Design review of a minibinder against a DUF3800 domain-containing protein

The target was a DUF3800 domain-containing protein from Mycobacteriales, and the sequence used may represent only one domain of it.

Target sequence: MLTAWADESGSRPDMDPGAYLMSAALCDEEDVDALRHRMEALRLAEPKVHWHGSSEQRRTELVTAVAQLPLTGFVVVHVDKDSSDRRHRRKCMEFLLPHLADMPCSTITLESRGQQDASDMDMLQKLRAQRAVASTLRIDHAVGRNEPALWVADIVCGAVVQHRCGRGDYLDILGAGVEIHTIGP

The starting design, a 90-residue minibinder: SSKLLRKLEDLQRRLLSGELDPQQVYDEIKADADDDGGGDVDDEDELDMQDFLDEGQEFVEKNKDKLNDPAVRKKFAEMLEKFIKIIRSR

Predicted starting complex, target first:
């Protein structure tokens, strides 16, 4: 049984306008604790591993470590210059959740946004009512600094943003285990 | 969606002319969303409308003391134009 952790990011507006990404890192439930320990060892003195604030050398170390983990990446890129962040995120979730539900995946964990977490649950309910998502997939939320598995999704997301902006070396290191889908508008 | 599109385009004209402010435009769209018992708006348009209404509610609350400011009016008009483009493209 697989479990997933997701992250989201706008792309670079100067180089990749109108692009919004949602990444998922998927692993077998039995591998979760090993994955968490590996990511915790990478944290150094920071409260969490974070792609955006990392140097190029650090980013290479991060993707090299992630490439050794027993996981697959799945990234949705929604491209539309007229979408709000809310619409971008909704479109990404509408694509991602059915794909996870078609896998033997029990849970997707998102970084908590506090009161906005309820809107994720509402979205899942609507997708179930439309029969787009099987009733077995669940959404969980976690505080980012407390869930090292979310840092993996951040790294995958960052590598794909860089690839879209013309720098493919990080994604090349991650290898064939990352599947990318572009949707829109 | 052509009925929805005509309503949104009318509201944009009235916003740009100064007849309506951002709060008034938000309230009219909200009222139409709440009163849509006739099934004239399809599911995808309804989802896009709700995204706009949620963003619009935050915007008008954030700017409640300056809704007559030309920069605030222009920003809301840009938000509405993007929503109109989404509906028109369908």
């Amino acid at each position: 049984m697989l479990t997933a952790w997701a992250d989201e990011s706008g792309s670079r507006p100067d180089m990749d306008p109108g692009a919004y990404l949602m990444s998922a890192a998927l692993c077998d439930e039995e591998d979760v604790d090993a994955l968490r320990h590996r990511m915790e060892a990478l944290r150094l003195a920071e409260p969490k591993v974070h792609w955006h604030g990392s140097s190029e050398q650090r980013r290479t170390e991060l993707v090299t470590a992630v490439a050794q983990l027993p996981l697959t990446g799945f990234v949705v890129v929604h491209v539309d210059k007229d979408s709000s962040d809310r619409r971008h995120r909704r479109k990404c979730m509408e694509f991602l959740l059915p794909h996870l539900a078609d896998m033997p995946c029990s849970t997707i964990t998102l970084e908590s946004r506090g009161q906005q977490d309820a809107s994720d649950m509402d979205m899942l309910q609507k997708l179930r009512a439309q029969r787009a998502v099987a009733s077995t997939l669940r959404i969980d939320h976690a505080v980012g600094r407390n869930e090292p598995a979310l840092w993996v999704a951040d790294i995958v997301c960052g590598a794909v943003v860089q690839h879209r902006c013309g720098r493919g070396d990080y994604l090349d290191i991650l290898g064939a285990g990352v599947e990318i889908h572009t949707i829109g508008p | 969606s052509s009925k929805l599109l005509r309503k949104l385009e009318d509201l944009q004209r009235r916003l740009l002319s100064g007849e309506l402010d951002p709060q008034q435009v938000y309230d009219e769209i909200k009222a139409d969303a709440d009163d849509d018992g006739g099934g004239d708006v399809d599911d995808e348009d309804e989802l896009d409308m709700q995204d706009f209404l949620d963003e619009g509610q935050e915007f008008v609350e954030k700017n409640k003391d300056k809704l007559n400011d030309p920069a605030v009016r222009k920003k809301f008009a840009e938000m509405l134009e993007k929503f109109i483009k989404i509906i028109r493209s369908r």

The site on the target comprised a loop from Asp80 to Ser84, a largely basic helical stretch bearing Arg86, Arg87, Arg90, Lys91 and Glu94, and the C-terminal Pro185. In the starting design, the binder's acid-rich helix 3 lay along the target's arginines, while its helix 4 rested against target Asp82 and Arg87. All structures and outcomes here were computational predictions, and none was checked by experiment. Each mutant carried one substitution in the binder and was compared with the parent, meaning the best design up to that point.

Mutant 1. The substitution evaluated was Asp48Glu, and the resulting binder was predicted to be much looser than the parent. Like the aspartate, the glutamate on helix 3 formed salt bridges with target Arg87 and Arg90, and it also packed against Arg87. On helix 4, however, binder Lys85 and Ile86 lost contact with target Asp82. The extra methylene may have shifted the binder enough to loosen its hold on the loop. Asp48 was kept.

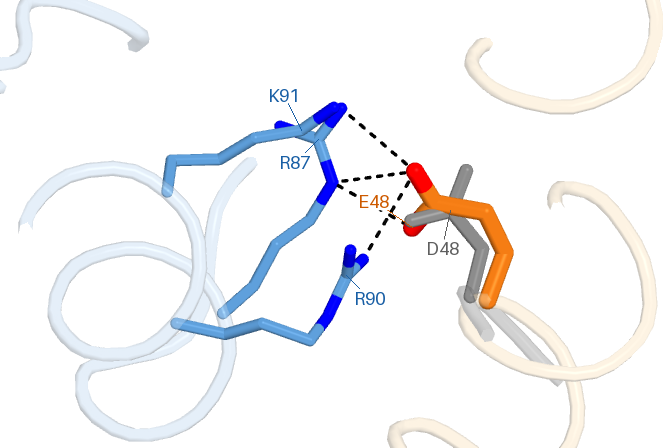
Asp48Glu beside target Arg87, Arg90 and Lys91, with the old side chain in gray, the new one in orange and target residues in blue. Only one of the repeated predictions is pictured each time, with dashes for its possible hydrogen bonds; the text counts only contacts that most of the models share.

Mutant 2. Versus the parent, Ser89Arg was predicted to bind much better. The serine on helix 4 had made no consistent contact with the target. The arginine formed salt bridges with target Asp80 and Asp82 and lay against Pro185. Pairing a long, positive side chain with the acidic loop apparently outweighed any repulsion from nearby target Arg87. This mutant became the parent.

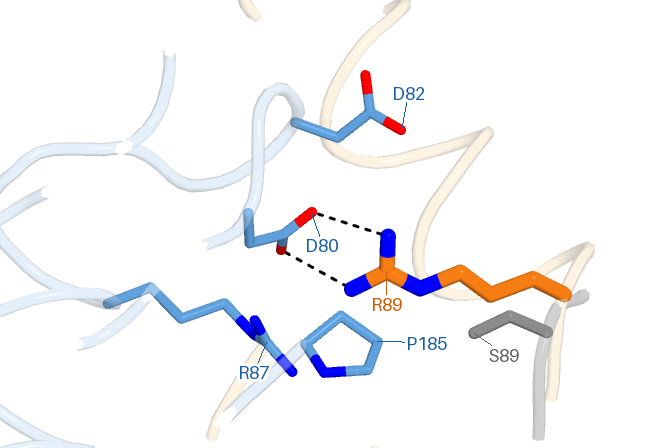
Ser89Arg with target Asp80, Asp82, Arg87 and Pro185.

Mutant 3. With Glu55Gln, the predicted association with the target deteriorated sharply. Both side chains, on helix 3, only grazed target Ser84 and Arg86, so direct contacts did not explain the drop. Glutamine has nearly the shape of glutamate without its charge, which suggested that a longer-range attraction to the target's arginines had been lost. Glu55 stayed.

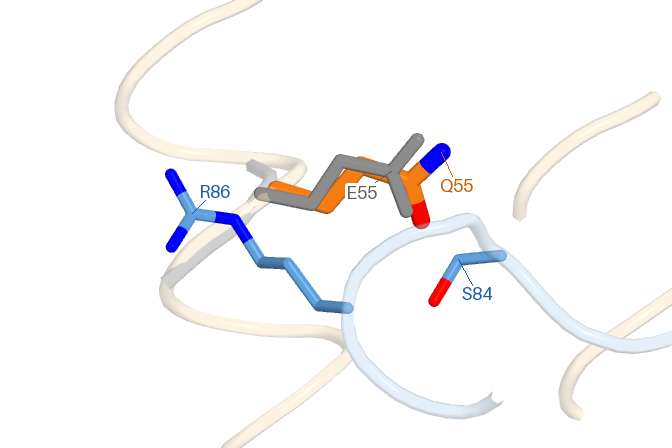
Glu55Gln with target Ser84 and Arg86.

Mutant 4. The change under test was Arg89Val, which gave a far weaker binder in the prediction. The salt bridges to target Asp80 and Asp82 and the contact with Pro185 disappeared, and valine made no lasting contact in their place. Like the original serine, it was short and uncharged, consistent with a need for reach and positive charge here. Arg89 was retained.

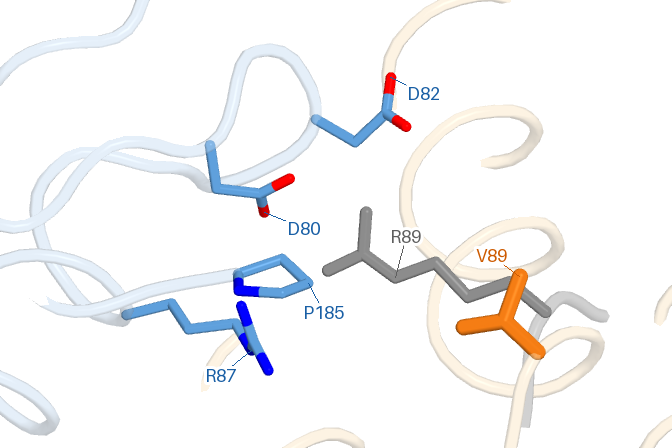
Arg89Val with target Asp80, Asp82, Arg87 and Pro185.

Mutant 5. Against the parent, Leu47Thr was expected to bind worse. Threonine still lay against target Arg90, as the leucine on helix 3 had, but binder Asp51 no longer packed against target Arg87. The smaller, more polar side chain probably covered the aliphatic part of Arg90 less well, and it is also less suited to a helix. Leu47 was kept.

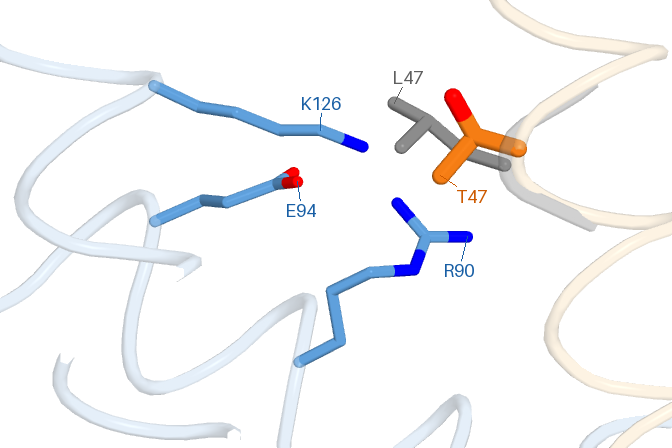
Leu47Thr with target Arg90, Glu94 and Lys126.

Mutant 6. With Lys85Gly, the modelled association weakened. The lysine on helix 4 had rested against target Asp82, which glycine hardly reached. The cost could have come from the missing packing, from less positive charge near the acidic loop, or from glycine's tendency to destabilize helices. The parent kept Lys85.

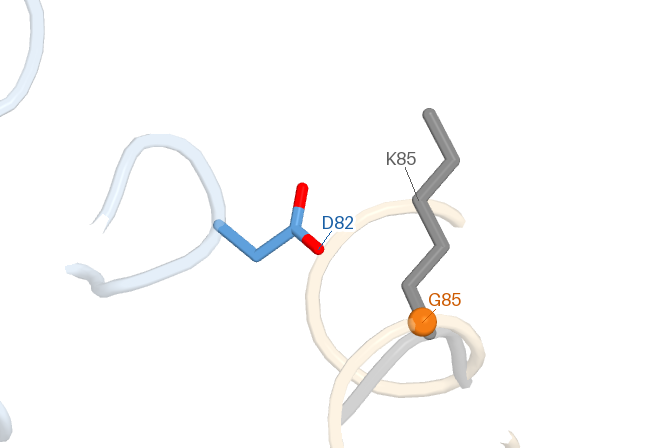
Lys85Gly with target Asp82.

Mutant 7. Glu58Lys was evaluated, and the resulting binder was computed to be much looser than the parent. The glutamate on helix 3 had formed a salt bridge with target Arg86, whereas lysine merely brushed target Gln116. Binder Asp51 and Asp54 took up salt bridges with Arg86, and binder Glu55 settled against target Ser84. These new contacts apparently could not make up for reversing a charge beside the arginine. Glu58 remained.

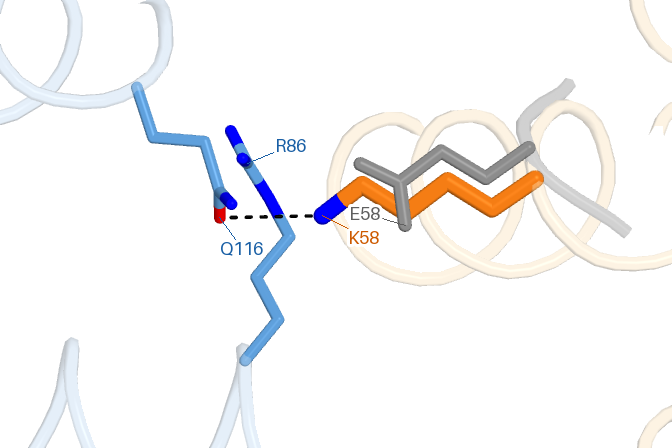
Glu58Lys with target Arg86 and Gln116.

Mutant 8. Versus the parent, Leu47Asp was predicted to bind far worse. The model could not place this mutant reliably, so nothing could be said of the aspartate's contacts. An acid might have seemed a natural partner for target Arg90, but together with the threonine result, this suggested that the position needed nonpolar bulk against the arginine. Leu47 again stayed.

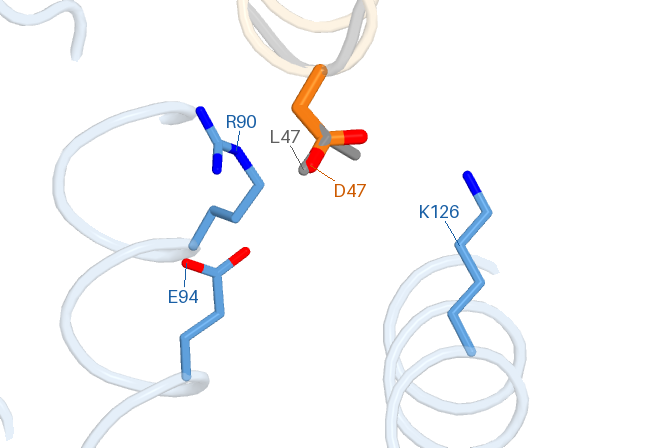
Leu47Asp laid onto the parent's pose, with target Arg90, Glu94 and Lys126.

Mutant 9. With Glu44Lys, the association seemed to deteriorate in the prediction. The glutamate on helix 3 had formed salt bridges with target Arg90 and Lys91, despite lying near the like-charged target Glu94. Lysine found no stable partner, not even Glu94, which suggested that the basic residues governed this end of the site. Glu44 was retained.

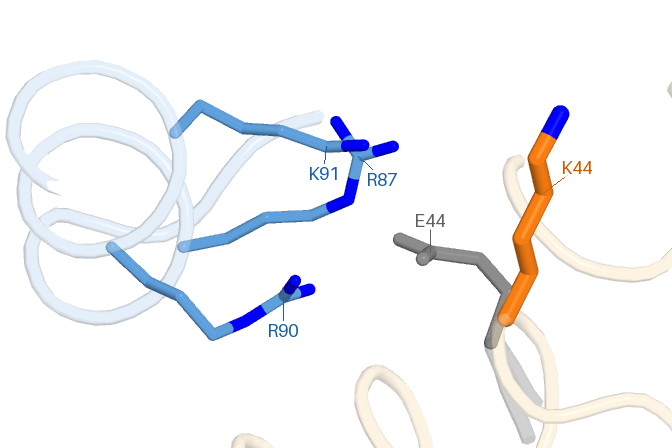
Glu44Lys with target Arg87, Arg90 and Lys91.

Mutant 10. The substitution examined was Asp54Glu, and the mutant was predicted to bind about as tightly as the parent. The aspartate on helix 3 had packed against target Arg86, and the longer glutamate kept that contact and added a salt bridge. Since binder Glu58 already paired with this arginine, the added bridge may have been worth little. The parent was unchanged.

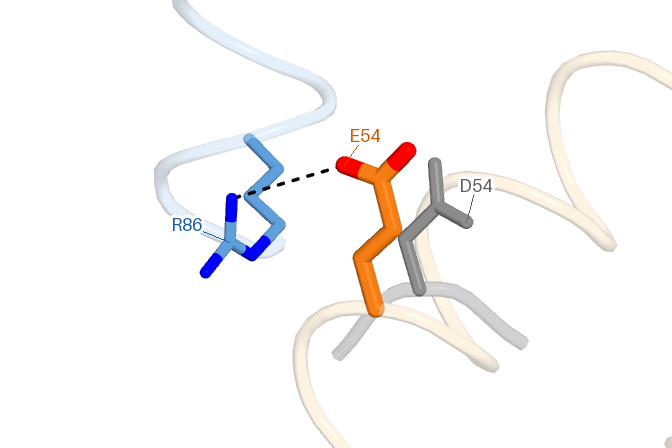
Asp54Glu with target Arg86.

Mutant 11. Compared with the parent, Glu55Asn was expected to bind much more weakly. Where glutamate had sat at the fringe of target Ser84 and Arg86, the asparagine mutant gave no trustworthy complex to inspect. Both neutral amides had now fared badly, strengthening the inference that negative charge mattered at this position. Glu55 was kept.

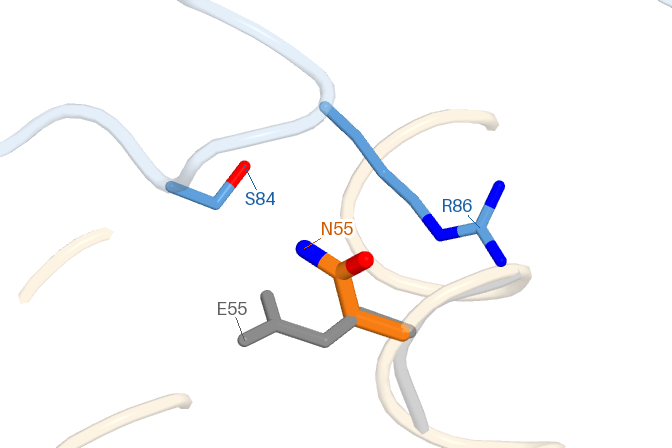
Glu55Asn laid onto the parent's pose, with target Ser84 and Arg86.

Mutant 12. With Ile86Val, the predicted association held. Valine on helix 4 lay against target Asp82 and Arg87 just as isoleucine had. Both are branched and nonpolar, and the extra carbon of isoleucine seemed to contribute little. Ile86 stayed in the parent.

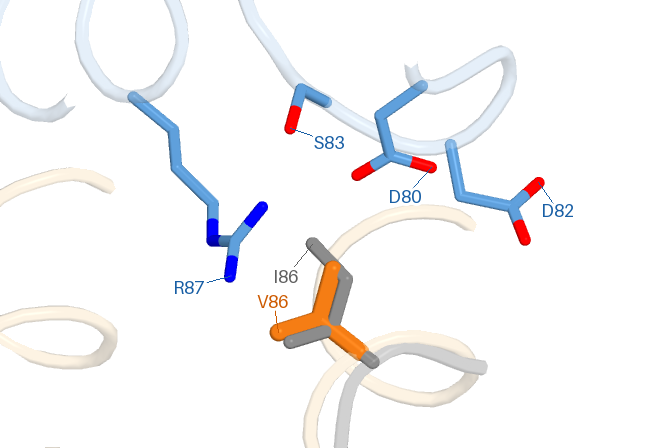
Binder Ile86Val with target Asp80, Asp82, Ser83 and Arg87.

Mutant 13. Glu55Asp was evaluated, and the resulting binder was predicted to be tighter than the parent. Glutamate had only skimmed target Ser84 and Arg86, but aspartate hydrogen-bonded to Ser84, packed against Arg86 and formed a salt bridge with it. The shorter side chain apparently placed its carboxylate where both could use it. Shortness alone was unlikely to be the reason, given the poor result with the similarly sized but neutral asparagine. This mutant became the parent.

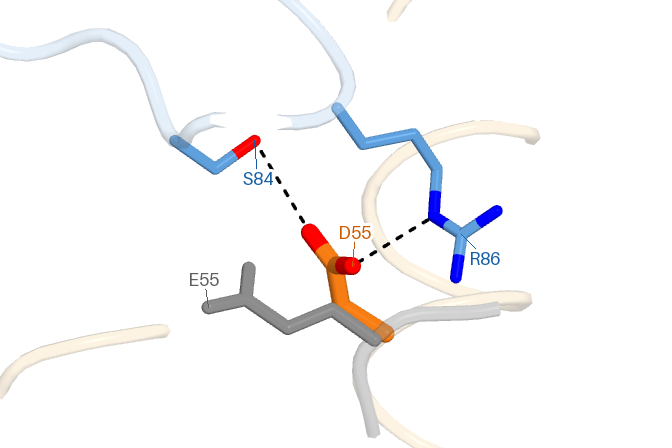
Glu55Asp with target Ser84 and Arg86.

Mutant 14. Versus the new parent, Asp48Glu was predicted to bind about equally well. Glutamate again kept the salt bridges to target Arg87 and Arg90 and added packing against Arg87. This time helix 4 lost no contact with target Asp82, and binder Arg90 was no longer close to the like-charged target Arg87. The parent had gained Arg89 and Asp55 since mutant 1, and either or both may have steadied the interface enough to accept the longer acid. Asp48 was kept.

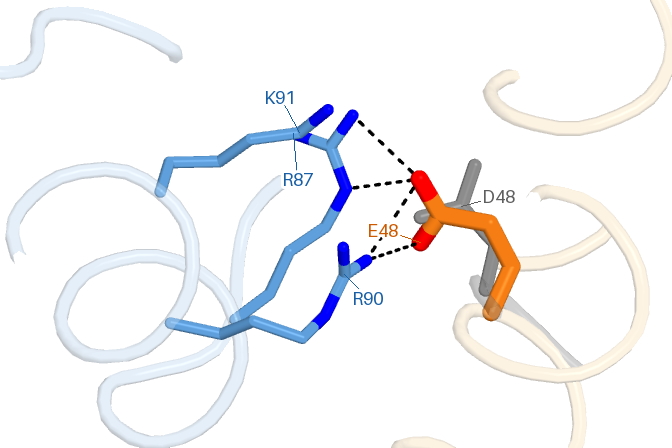
Asp48Glu with target Arg87, Arg90 and Lys91.

Mutant 15. With Asp54Glu, now alongside binder Asp55, the modelled association stayed about the same. As before, glutamate preserved the packing against target Arg86 and added a salt bridge. That arginine already paired with binder Asp55 and Glu58, so another partner was plausibly redundant. Asp54 remained.

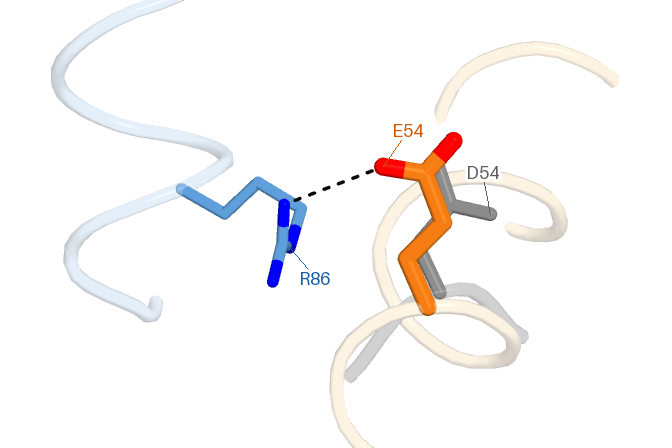
Asp54Glu with target Arg86.

Mutant 16. The change assessed was Lys82Arg, and the computed binding was about level with the parent's. On helix 4, both lysine and arginine rested against target Asp82 without forming a salt bridge. Either long, basic side chain seemed able to supply this contact, and Lys82 was retained.

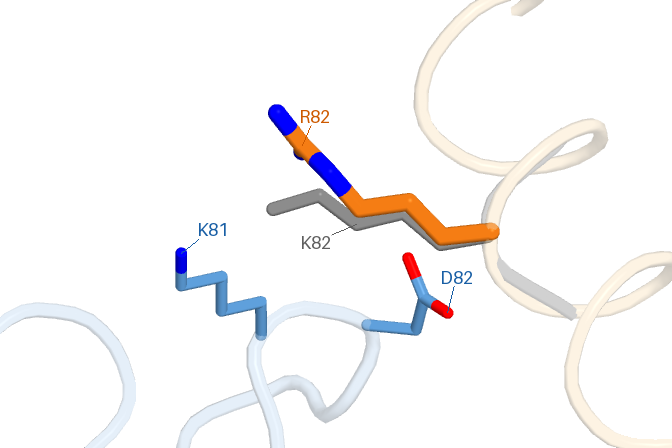
Binder Lys82Arg with target Lys81 and Asp82.

Mutant 17. Against the parent, Asp48Ala was predicted to bind far worse. Alanine removed the carboxylate that had paired with target Arg87 and Arg90, and no dependable binding position emerged for the mutant. Because alanine is small and suits helices, the lost charge was a likelier cause than crowding or a disturbed fold. Asp48 stayed.

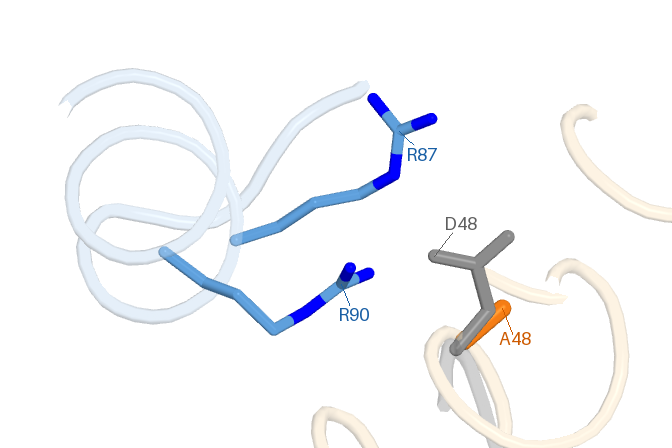
Asp48Ala laid onto the parent's pose, with target Arg87 and Arg90.

Mutant 18. With Asp48Trp, the predicted association deteriorated greatly. The model again left the binder's placement uncertain, so no new contacts could be assigned. Tryptophan can stack against arginine, but it apparently could not replace the aspartate's salt bridges to target Arg87 and Arg90, and its bulk may have added to the cost. Asp48 was kept.

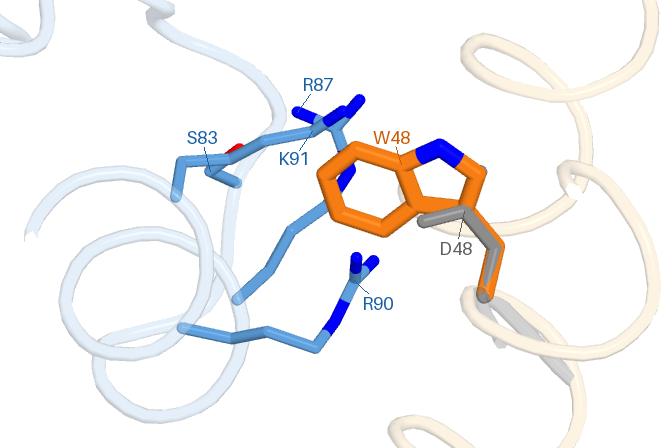
Asp48Trp laid onto the parent's pose, with target Ser83, Arg87, Arg90 and Lys91.

The best design overall was mutant 13, which carried Glu55Asp/Ser89Arg relative to the start. It was predicted to bind far better than the starting design, and its interface was modelled with confidence.

Final sequence: SSKLLRKLEDLQRRLLSGELDPQQVYDEIKADADDDGGGDVDDEDELDMQDFLDDGQEFVEKNKDKLNDPAVRKKFAEMLEKFIKIIRRR

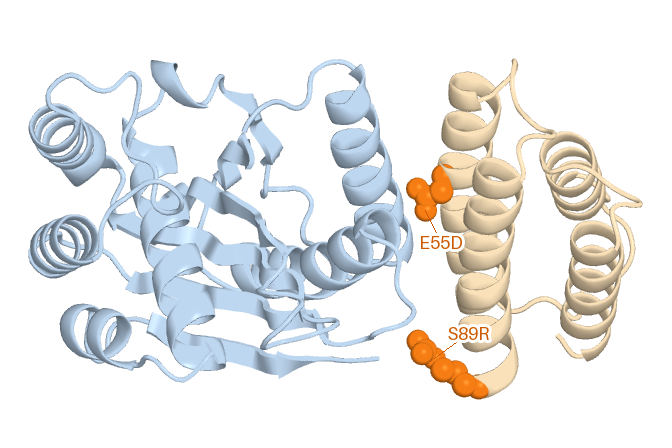
The whole final complex, with the target in pale blue, the binder in pale orange and the side chains that differ from the start as orange spheres.

The predictions favored a binder that matched both charged regions of the site. Facing the target's basic helix, they favored acids along binder helix 3: Glu44 for target Arg90 and Lys91, Asp48 for Arg87 and Arg90, Asp55 for Ser84 and Arg86, and Glu58 for Arg86. Length mattered as well as charge. Aspartate was preferred at binder position 55 and was the safer acid at 48, where glutamate was tolerated only in the later parent, while either acid served at 54. Binder Asp51 lay against target Arg86, Arg87 and Arg90 but was never varied. Amid these acids, position 47 did best with nonpolar leucine against target Arg90.

Facing the target's acidic loop, the predictions favored basic side chains on binder helix 4, above all Arg89 reaching target Asp80 and Asp82, supported by Lys85. Binder position 82 accepted lysine or arginine, and 86 accepted isoleucine or valine. The choices to avoid, on this computed evidence, were uncharged residues at binder positions 48 and 55, charge reversal at 44 and 58, small polar or acidic residues at 47, glycine at 85, and short, neutral side chains at 89.